Scientist: The target is general odorant-binding protein 99a from Sciaridae: MKYFAAVLLLATVVCAEWTTKSLPDLLAARTACVTKHNVPDDALEKYKAWTFPEDDLTRAYVTCIFKEFGLFCDHEGFHVDRLVLQFKTAHGLDVQPKVEDCATKRAEDTTNELWVFRAFKCFTAEHLPLVRAQLTKAN

The starting design is an 86-residue minibinder: NPEEEKAKAKKMFDEILKELAEMIEEAKKKGDVKQEIHLLRVAIDLLEDAILMFEDDSSEEAKKDAKEYKKMLKEAKKELKKAKNQ

Backbone model:
Amino acid sequence: MKYFAAVLLLATVVCAEWTTKSLPDLLAARTACVTKHNVPDDALEKYKAWTFPEDDLTRAYVTCIFKEFGLFCDHEGFHVDRLVLQFKTAHGLDVQPKVEDCATKRAEDTTNELWVFRAFKCFTAEHLPLVRAQLTKAN
Amino acid sequence: NPEEEKAKAKKMFDEILKELAEMIEEAKKKGDVKQEIHLLRVAIDLLEDAILMFEDDSSEEAKKDAKEYKKMLKEAKKELKKAKNQ
């Protein structure tokens, strides 16, 4: 008990500020999500090639990545400000209206995985190569 | 700062690989060969990607990190082959 005050100070250090995600973050998130969802080798090869089929496994995987990136949580949905920052660096344009529209929950989004996967496709419809390039830079 | 980013990545990958190693040992103790094989494949994939990331850097520190991961990769592939033969 002689360090009780010091322990309380350490317990108030909660978390680091969110930062935009890069290749190391993607590799870490991929590892965690492949482990969690038992992603088989053939599916993983598609995801590494930035191919995302319309199936339950892929939706679960993409949702897992968004959660690992701190872009989505089950309680609050999308962190729209973080999404804007993440995609803005890829385009250098004001992407806020597009990101807000894509992230808005729609009637067909009956699960979080359907919501996130639809939004992901919406975010990347014309810009997937730029998003890919941003996340595959070694820097 | 590219060198700070590599140091953060190294720490992150080392922590993940340590957790995977612990999970692999737990799977071995339970006799869960399917889980052992899955986790070994996951570790091998991360190691291959980490090696590529660090190999492209000309610094002696990054080359040392890549060499460390290559040693781990060889051991993981040996363990995978052993697990598949059960």
């Amino acid at each position: 008990m002689k360090y009780f005050a010091a322990v309380l100070l350490l317990a108030t250090v909660v978390c680091a500020e969110w930062t935009t995600k890069s290749l190391p973050d993607l590799l870490a998130a991929r590892t965690a999500c492949v482990t969690k969802h038992n992603v088989p080798d053939d599916a993983l090869e598609k995801y590494k090639a930035w191919t995302f089929p319309e199936d339950d496994l892929t939706r679960a995987y993409v949702t897992c990545i968004f959660k690992e990136f701190g872009l989505f949580c089950d309680h609050e949905g999308f962190h729209v400000d973080r999404l804007v920052l993440q995609f803005k660096t890829a385009h250098g344009l004001d992407v806020q209206p597009k990101v807000e529209d894509c992230a808005t929950k729609r009637a067909e989004d009956t699960t979080n995985e359907l919501w996130v996967f639809r939004a992901f496709k919406c975010f990347t419809a014309e810009h997937l190569p730029l998003v890919r390039a941003q996340l595959t830079k070694a820097n | 700062n590219p060198e700070e980013e590599k140091a953060k990545a190294k720490k992150m990958f080392d922590e993940i690989l340590k957790e995977l190693a612990e999970m692999i040992e737990e799977a071995k103790k339970k006799g869960d060969v399917k889980q052992e094989i899955h986790l070994l494949r996951v570790a091998i994939d991360l190691l291959e990607d980490a090696i590529l990331m660090f190999e492209d850097d000309s610094s002696e520190e990054a080359k040392k990190d890549a060499k460390e991961y290559k040693k781990m990769l060889k051991e993981a592939k040996k363990e995978l082959k052993k697990a598949k033969n059960q």

How does it sit on the target?

Colleague: The structures and binding effects here are a prediction model's best guesses, not measurements. Two binder helices lie against a mostly helical site. On the first, Ala9, Met12, Phe13 and Ile16 cover a strip formed by target Pro24, Leu27, Ala28 and Thr31. On the second, His38 meets target Val34 and Asn38, Val42 meets target Thr31, and Met53 meets target Leu23 and Pro24. Salt bridges join binder Arg41 to target Asp41, binder Asp45 to target Lys48, and binder Asp49 to target Arg30 and Lys48. This design is our template until a mutant improves on it.

Scientist: Binder Leu20 grazes target Thr31 and Thr35, and binder Leu39 grazes that same Thr35. Would you keep a mutant with L20I and L39V or drop it?

Colleague: Drop it; predicted binding suffers badly, and no reliable pose emerges. Both new side chains branch close to the backbone, which may suit these helices less well than leucine.

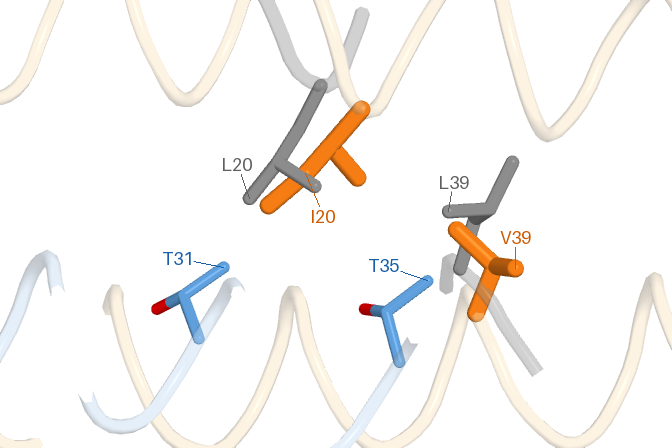
L20I and L39V, with old side chains in gray, new ones in orange, and target Thr31 and Thr35 in blue. These views use one predicted model apiece and draw its polar contacts as dashes; the text goes by what most predictions agree on, which may be fewer bonds.

Scientist: Binder Lys29 has no steady target contact, while His38 rests against target Val34 and Asn38 and hydrogen-bonds to the valine's backbone. Would K29A with H38F compromise the hold?

Colleague: Unlikely; the predicted hold tightens, and this becomes the template. Phe38 covers target Val34, Thr35 and Asn38, although binder Val42 leaves target Thr31. Broader nonpolar packing may outweigh the lost hydrogen bond, but K29A could also contribute.

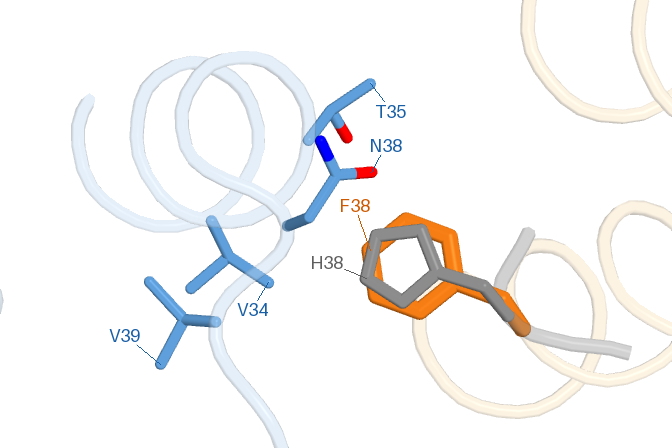
H38F beside target Val34, Thr35, Asn38 and Val39.

Scientist: Binder Ala9 sits against target Pro24, and binder Leu39 just reaches target Thr35. After A9D and L39M, does binding go down?

Colleague: Yes, it is predicted to fall sharply, with no dependable placement of the binder. A charge pressed against the nonpolar proline ring could be costly, though the methionine may share the blame.

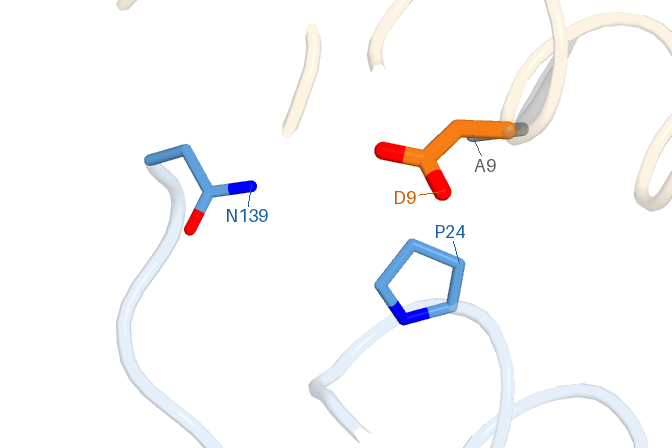
A9D overlaid on the template's pose, near target Pro24 and Asn139.

Scientist: Binder Glu22, on the first helix, makes no lasting target contact. If E22Q were the only difference from the template, would binding remain the same?

Colleague: No, it is expected to increase, so E22Q is carried forward. Gln22 has no steady partner on the target either. The mutation removes a negative charge, but the contacts don't explain the gain.

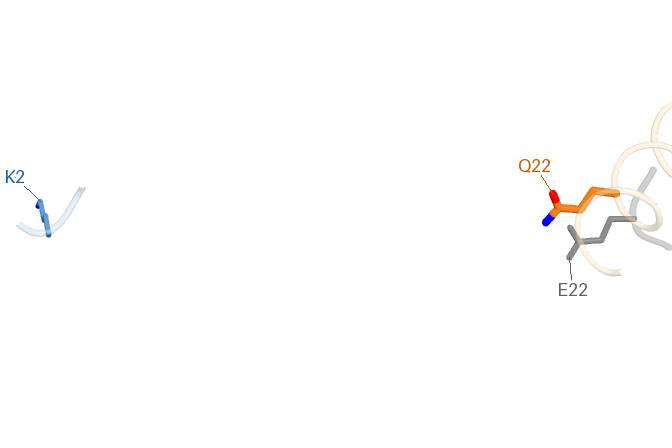
E22Q shown with target Lys2.

Scientist: Binder Phe13 lies on target Pro24 and Leu27. True or false: F13N changes binding very little.

Colleague: False; modelled binding deteriorates severely, and the pose becomes uncertain. A small, polar asparagine probably cannot replace the aromatic ring over this hydrophobic patch.

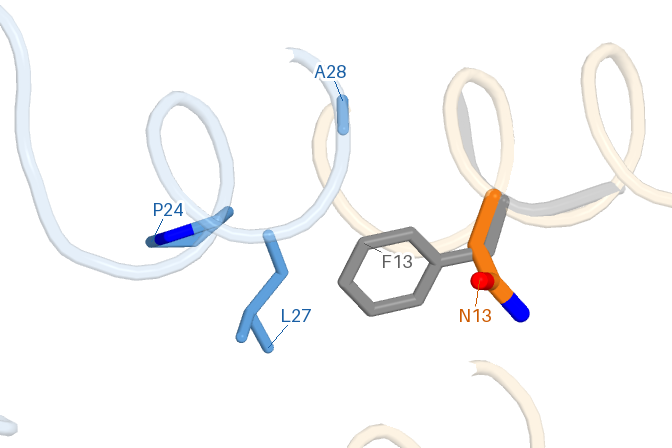
F13N overlaid on the template's pose, near target Pro24, Leu27 and Ala28.

Scientist: Binder Lys8 brushes target Thr19 and Asp25, much as binder Leu20 brushes target Thr31 and Thr35. Would you keep K8E with L20A?

Colleague: Drop it; computed binding is far worse, without a trustworthy pose. Glutamate might repel target Asp25, and alanine might leave a packing gap, but the two effects can't be separated.

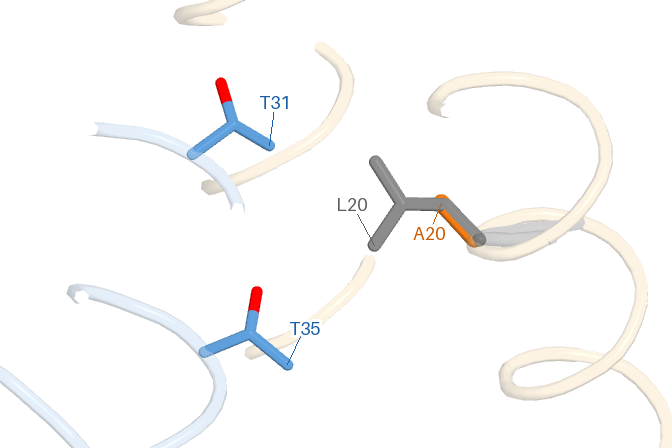
L20A overlaid on the template's pose, near target Thr31 and Thr35.

Scientist: Neither Glu5 on the binder's first helix nor Asp56 on its second touches the target steadily. Would E5R with D56A loosen the hold?

Colleague: Unlikely; the modelled hold strengthens, and both mutations join the template. Neither new residue makes a steady contact. Elsewhere, binder Leu46 settles onto target Leu27, while binder Met23 loses touch with target Thr35. Making the binder less negative may help, though that is only an inference.

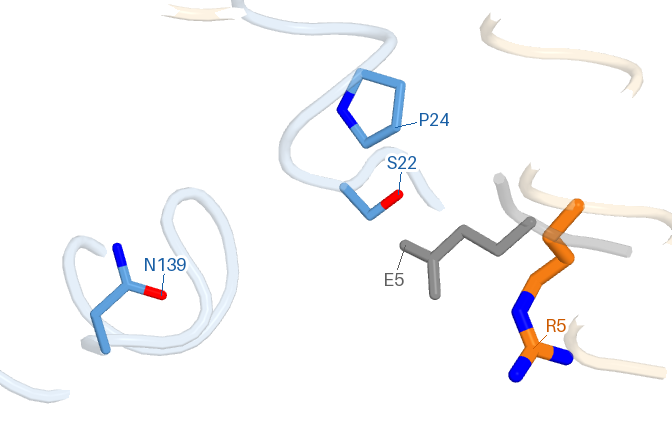
E5R shown with target Ser22, Pro24 and Asn139.

Scientist: Binder Val33, on the second helix, also lacks a steady target contact. Does binding go down after V33T?

Colleague: No, it stays about level in the prediction, so the template stands. Thr33 finds no lasting partner, although binder Met23 now meets target Thr35 and binder Leu46 reaches target Thr31. A swap of similar size outside the interface is probably easy to tolerate.

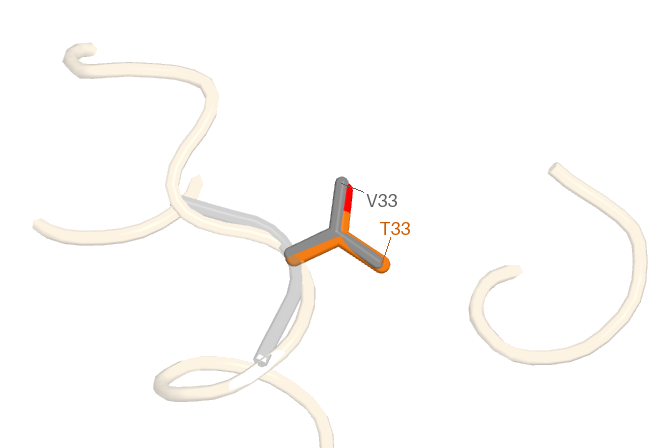
V33T, with no target residue close enough to draw.

Scientist: Binder Phe38 covers target Val34, Thr35 and Asn38. Binder Asp49 leans on target Leu27 and forms salt bridges with target Arg30 and Lys48. With only F38H and D49N changed, would binding remain the same?

Colleague: No, it is predicted to decrease greatly, and no convincing complex forms. Neutral asparagine cannot make those salt bridges, a plausible cause, but the return to histidine may matter too.

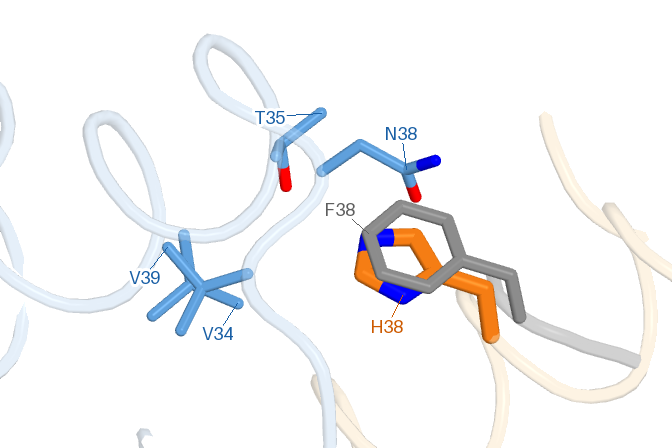
F38H beside target Val34, Thr35, Asn38 and Val39.

Scientist: Binder Asp45 pairs with target Lys48, and binder Met53 rests on target Leu23 and Pro24. True or false: D45N with M53L changes binding very little.

Colleague: True, as modelled, and neither is carried forward. Asn45 hydrogen-bonds to the same lysine, and Leu53 keeps methionine's partners while adding target Ala138. Binder Leu46 loses target Leu27. Each replacement seems to preserve enough of the old residue's role.

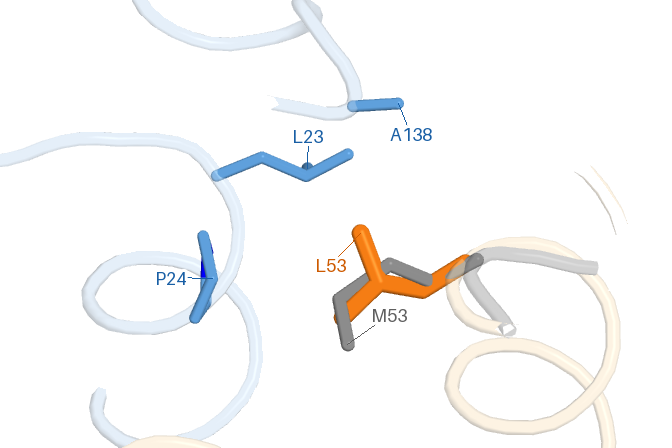
M53L beside target Leu23, Pro24 and Ala138.

Scientist: In the template, binder Leu46 presses against target Leu27. Would you keep L46I or drop it?

Colleague: Drop it; predicted binding suffers heavily, and the binder has no clear position. Isoleucine is just as large and similarly hydrophobic, so its different branching probably disturbs the packing or the helix.

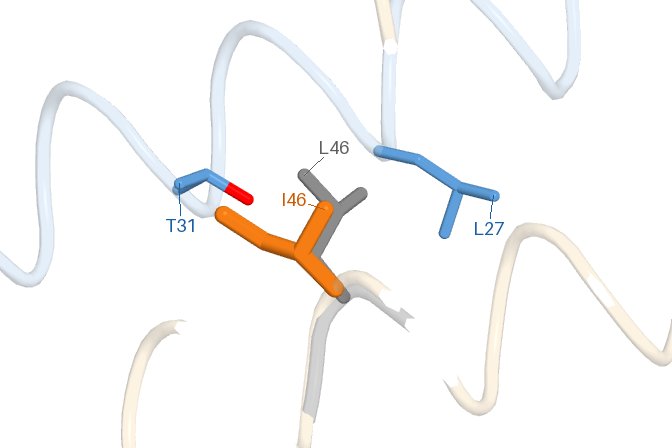
L46I overlaid on the template's pose, near target Leu27 and Thr31.

Scientist: Binder Ile16 fits against target Ala28 and Thr31, and binder Phe38 against target Val34, Thr35 and Asn38. Would I16Y with F38L compromise the hold?

Colleague: Yes, the computed hold is much weaker, with no reliable pose. Tyrosine may crowd the target helix, while leucine may cover less than the ring it replaces. Either could be responsible.

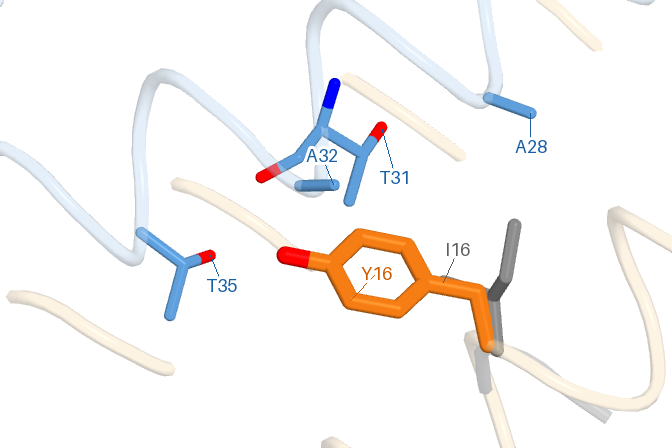
I16Y overlaid on the template's pose, near target Ala28, Thr31, Ala32 and Thr35.

Scientist: Binder Met12 now lies against target Pro24 and Ala28, with binder Phe38 still on target Val34, Thr35 and Asn38. After M12Q and F38H, does binding go down?

Colleague: Yes, a long way in the prediction. Gln12 only skims target Pro24, Asp25 and Ala28. His38 touches target Val34 and Asn38 and hydrogen-bonds to the latter, but loses target Thr35. The new bond apparently cannot make up for poorer nonpolar packing at one or both positions.

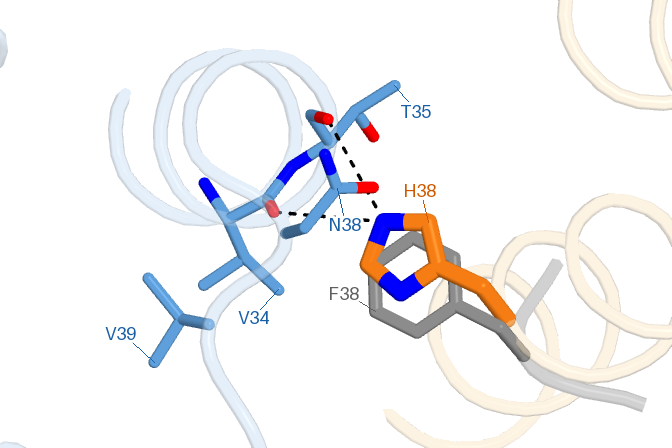
F38H with target Val34, Thr35, Asn38 and Val39.

Scientist: Binder Ala9 touches target Pro24, and binder Asp49 engages target Leu27, Arg30 and Lys48. If A9G and D49Q were the only differences, would binding remain the same?

Colleague: No, a steep decrease is expected, and the pose is unresolved. Glycine removes the contacting methyl group and tends to destabilize helices, while glutamine removes the charge. Both could contribute.

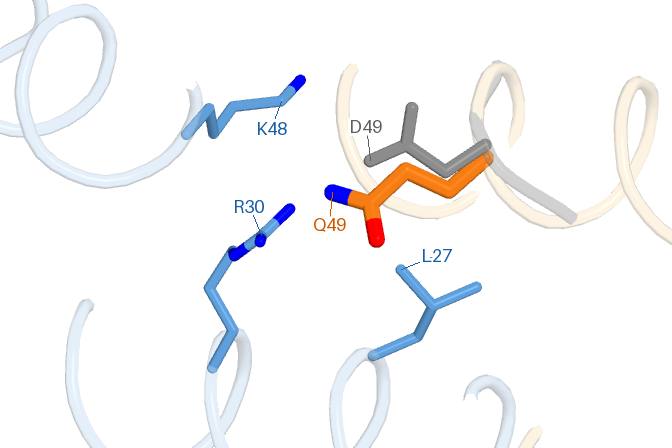
D49Q overlaid on the template's pose, near target Leu27, Arg30 and Lys48.

Scientist: Binder Met12 and Ile16 share target Ala28, and reach target Pro24 and Thr31 respectively. True or false: M12Y with I16W changes binding very little.

Colleague: False; predicted binding deteriorates greatly, leaving no credible pose. The small target alanine lets the helices approach closely, so there may be no room for these bulky rings.

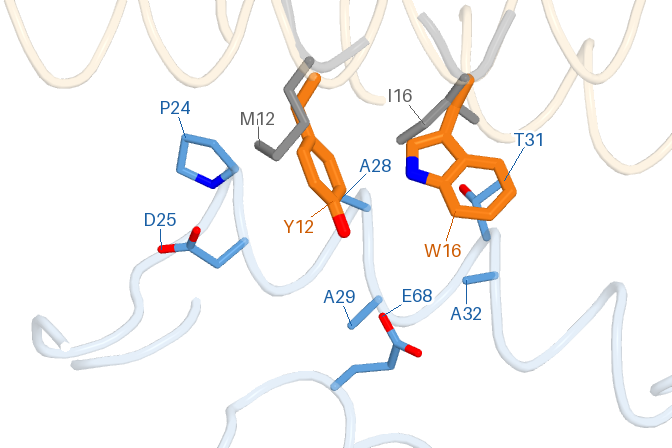
M12Y and I16W overlaid on the template's pose, near target Pro24, Ala28 and Thr31.

Scientist: Binder Ala9 rests on target Pro24, while binder Leu20 lightly touches target Thr31 and Thr35. Would you keep A9L with L20E?

Colleague: Drop it; modelled binding is far poorer. Yet Leu9 still meets the proline, and Glu20 lies against target Thr31 and hydrogen-bonds to target Thr35, which binder Met23 also reaches. Binder Asp49 loses its salt bridge to target Lys48, so the added contacts may come with a worse overall fit.

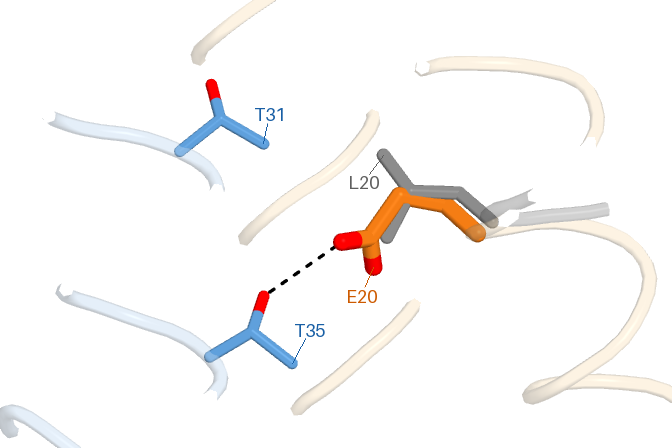
L20E beside target Thr31 and Thr35.

Scientist: Given that light touch on target Thr31 and Thr35, would L20Y alone compromise the hold?

Colleague: Yes, severely in the prediction, and the binder cannot be placed with confidence. Leucine's faint target contacts don't explain so large a loss. Its shape may instead help the binder's own helices fit together.

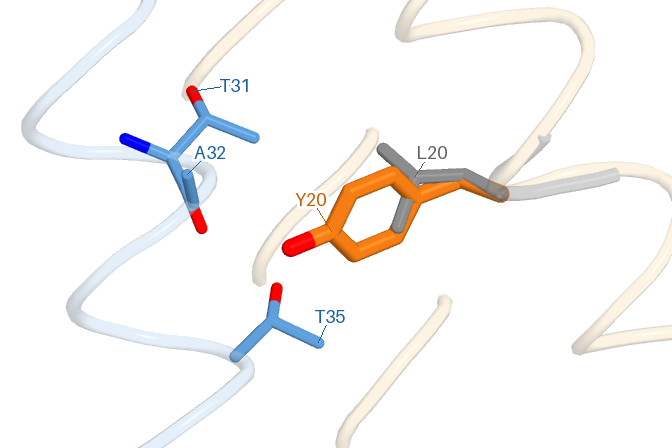
L20Y overlaid on the template's pose, near target Thr31, Ala32 and Thr35.

Scientist: Binder Ala9 and Phe13 both contact target Pro24, and the phenylalanine also covers target Leu27. After A9L and F13H, does binding go down?

Colleague: Yes, computed binding drops steeply, with no settled pose. Histidine, like asparagine, may be too polar for this patch, although the larger leucine could also interfere.

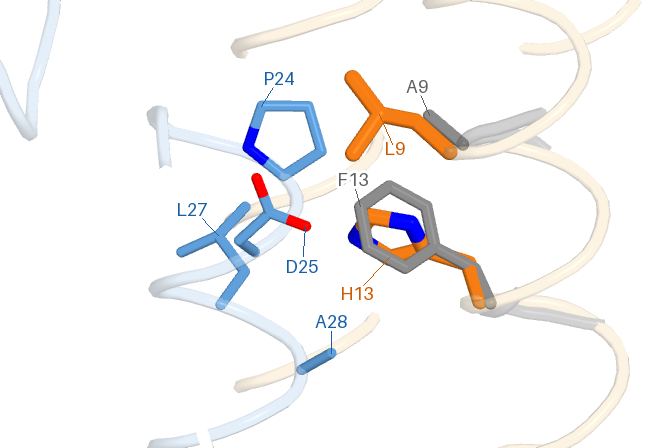
F13H and A9L overlaid on the template's pose, near target Pro24, Asp25, Leu27 and Ala28.

Scientist: Which design comes out best overall?

Colleague: The template carrying E5R, E22Q, K29A, H38F and D56A. It is predicted to bind far better than the start, with a confidently modelled interface. Its sequence is: NPEERKAKAKKMFDEILKELAQMIEEAKAKGDVKQEIFLLRVAIDLLEDAILMFEADSSEEAKKDAKEYKKMLKEAKKELKKAKNQ

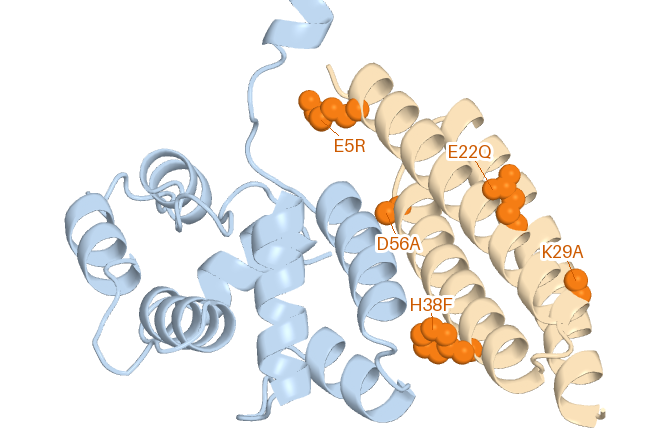
The final complex, with the target in pale blue, the binder in pale orange, and side chains that differ from the start as orange spheres.

Scientist: So what does this target want from a binder?

Colleague: The predictions favor a closely fitted nonpolar face along the target helix. That means small Ala9, aromatic Phe13, and aliphatic Met12, Ile16 and Leu46 on the binder, covering target Pro24, Leu27, Ala28 and Thr31. They favor phenylalanine at binder position 38, near target Val34, and accept methionine or leucine at 53. Several of these preferences rest on paired mutations.

Among the charges, they favor keeping binder Asp49 against target Arg30 and Lys48, whereas a neutral hydrogen-bonding residue seems adequate at binder position 45. Binder Arg41 retains its salt bridge to target Asp41, though no mutant tests it. Fewer acidic residues outside the contact face may help.

They argue against polar residues on the nonpolar strip, bulky rings facing target Ala28, and replacing binder Leu20 or Leu46, however modest their contacts look.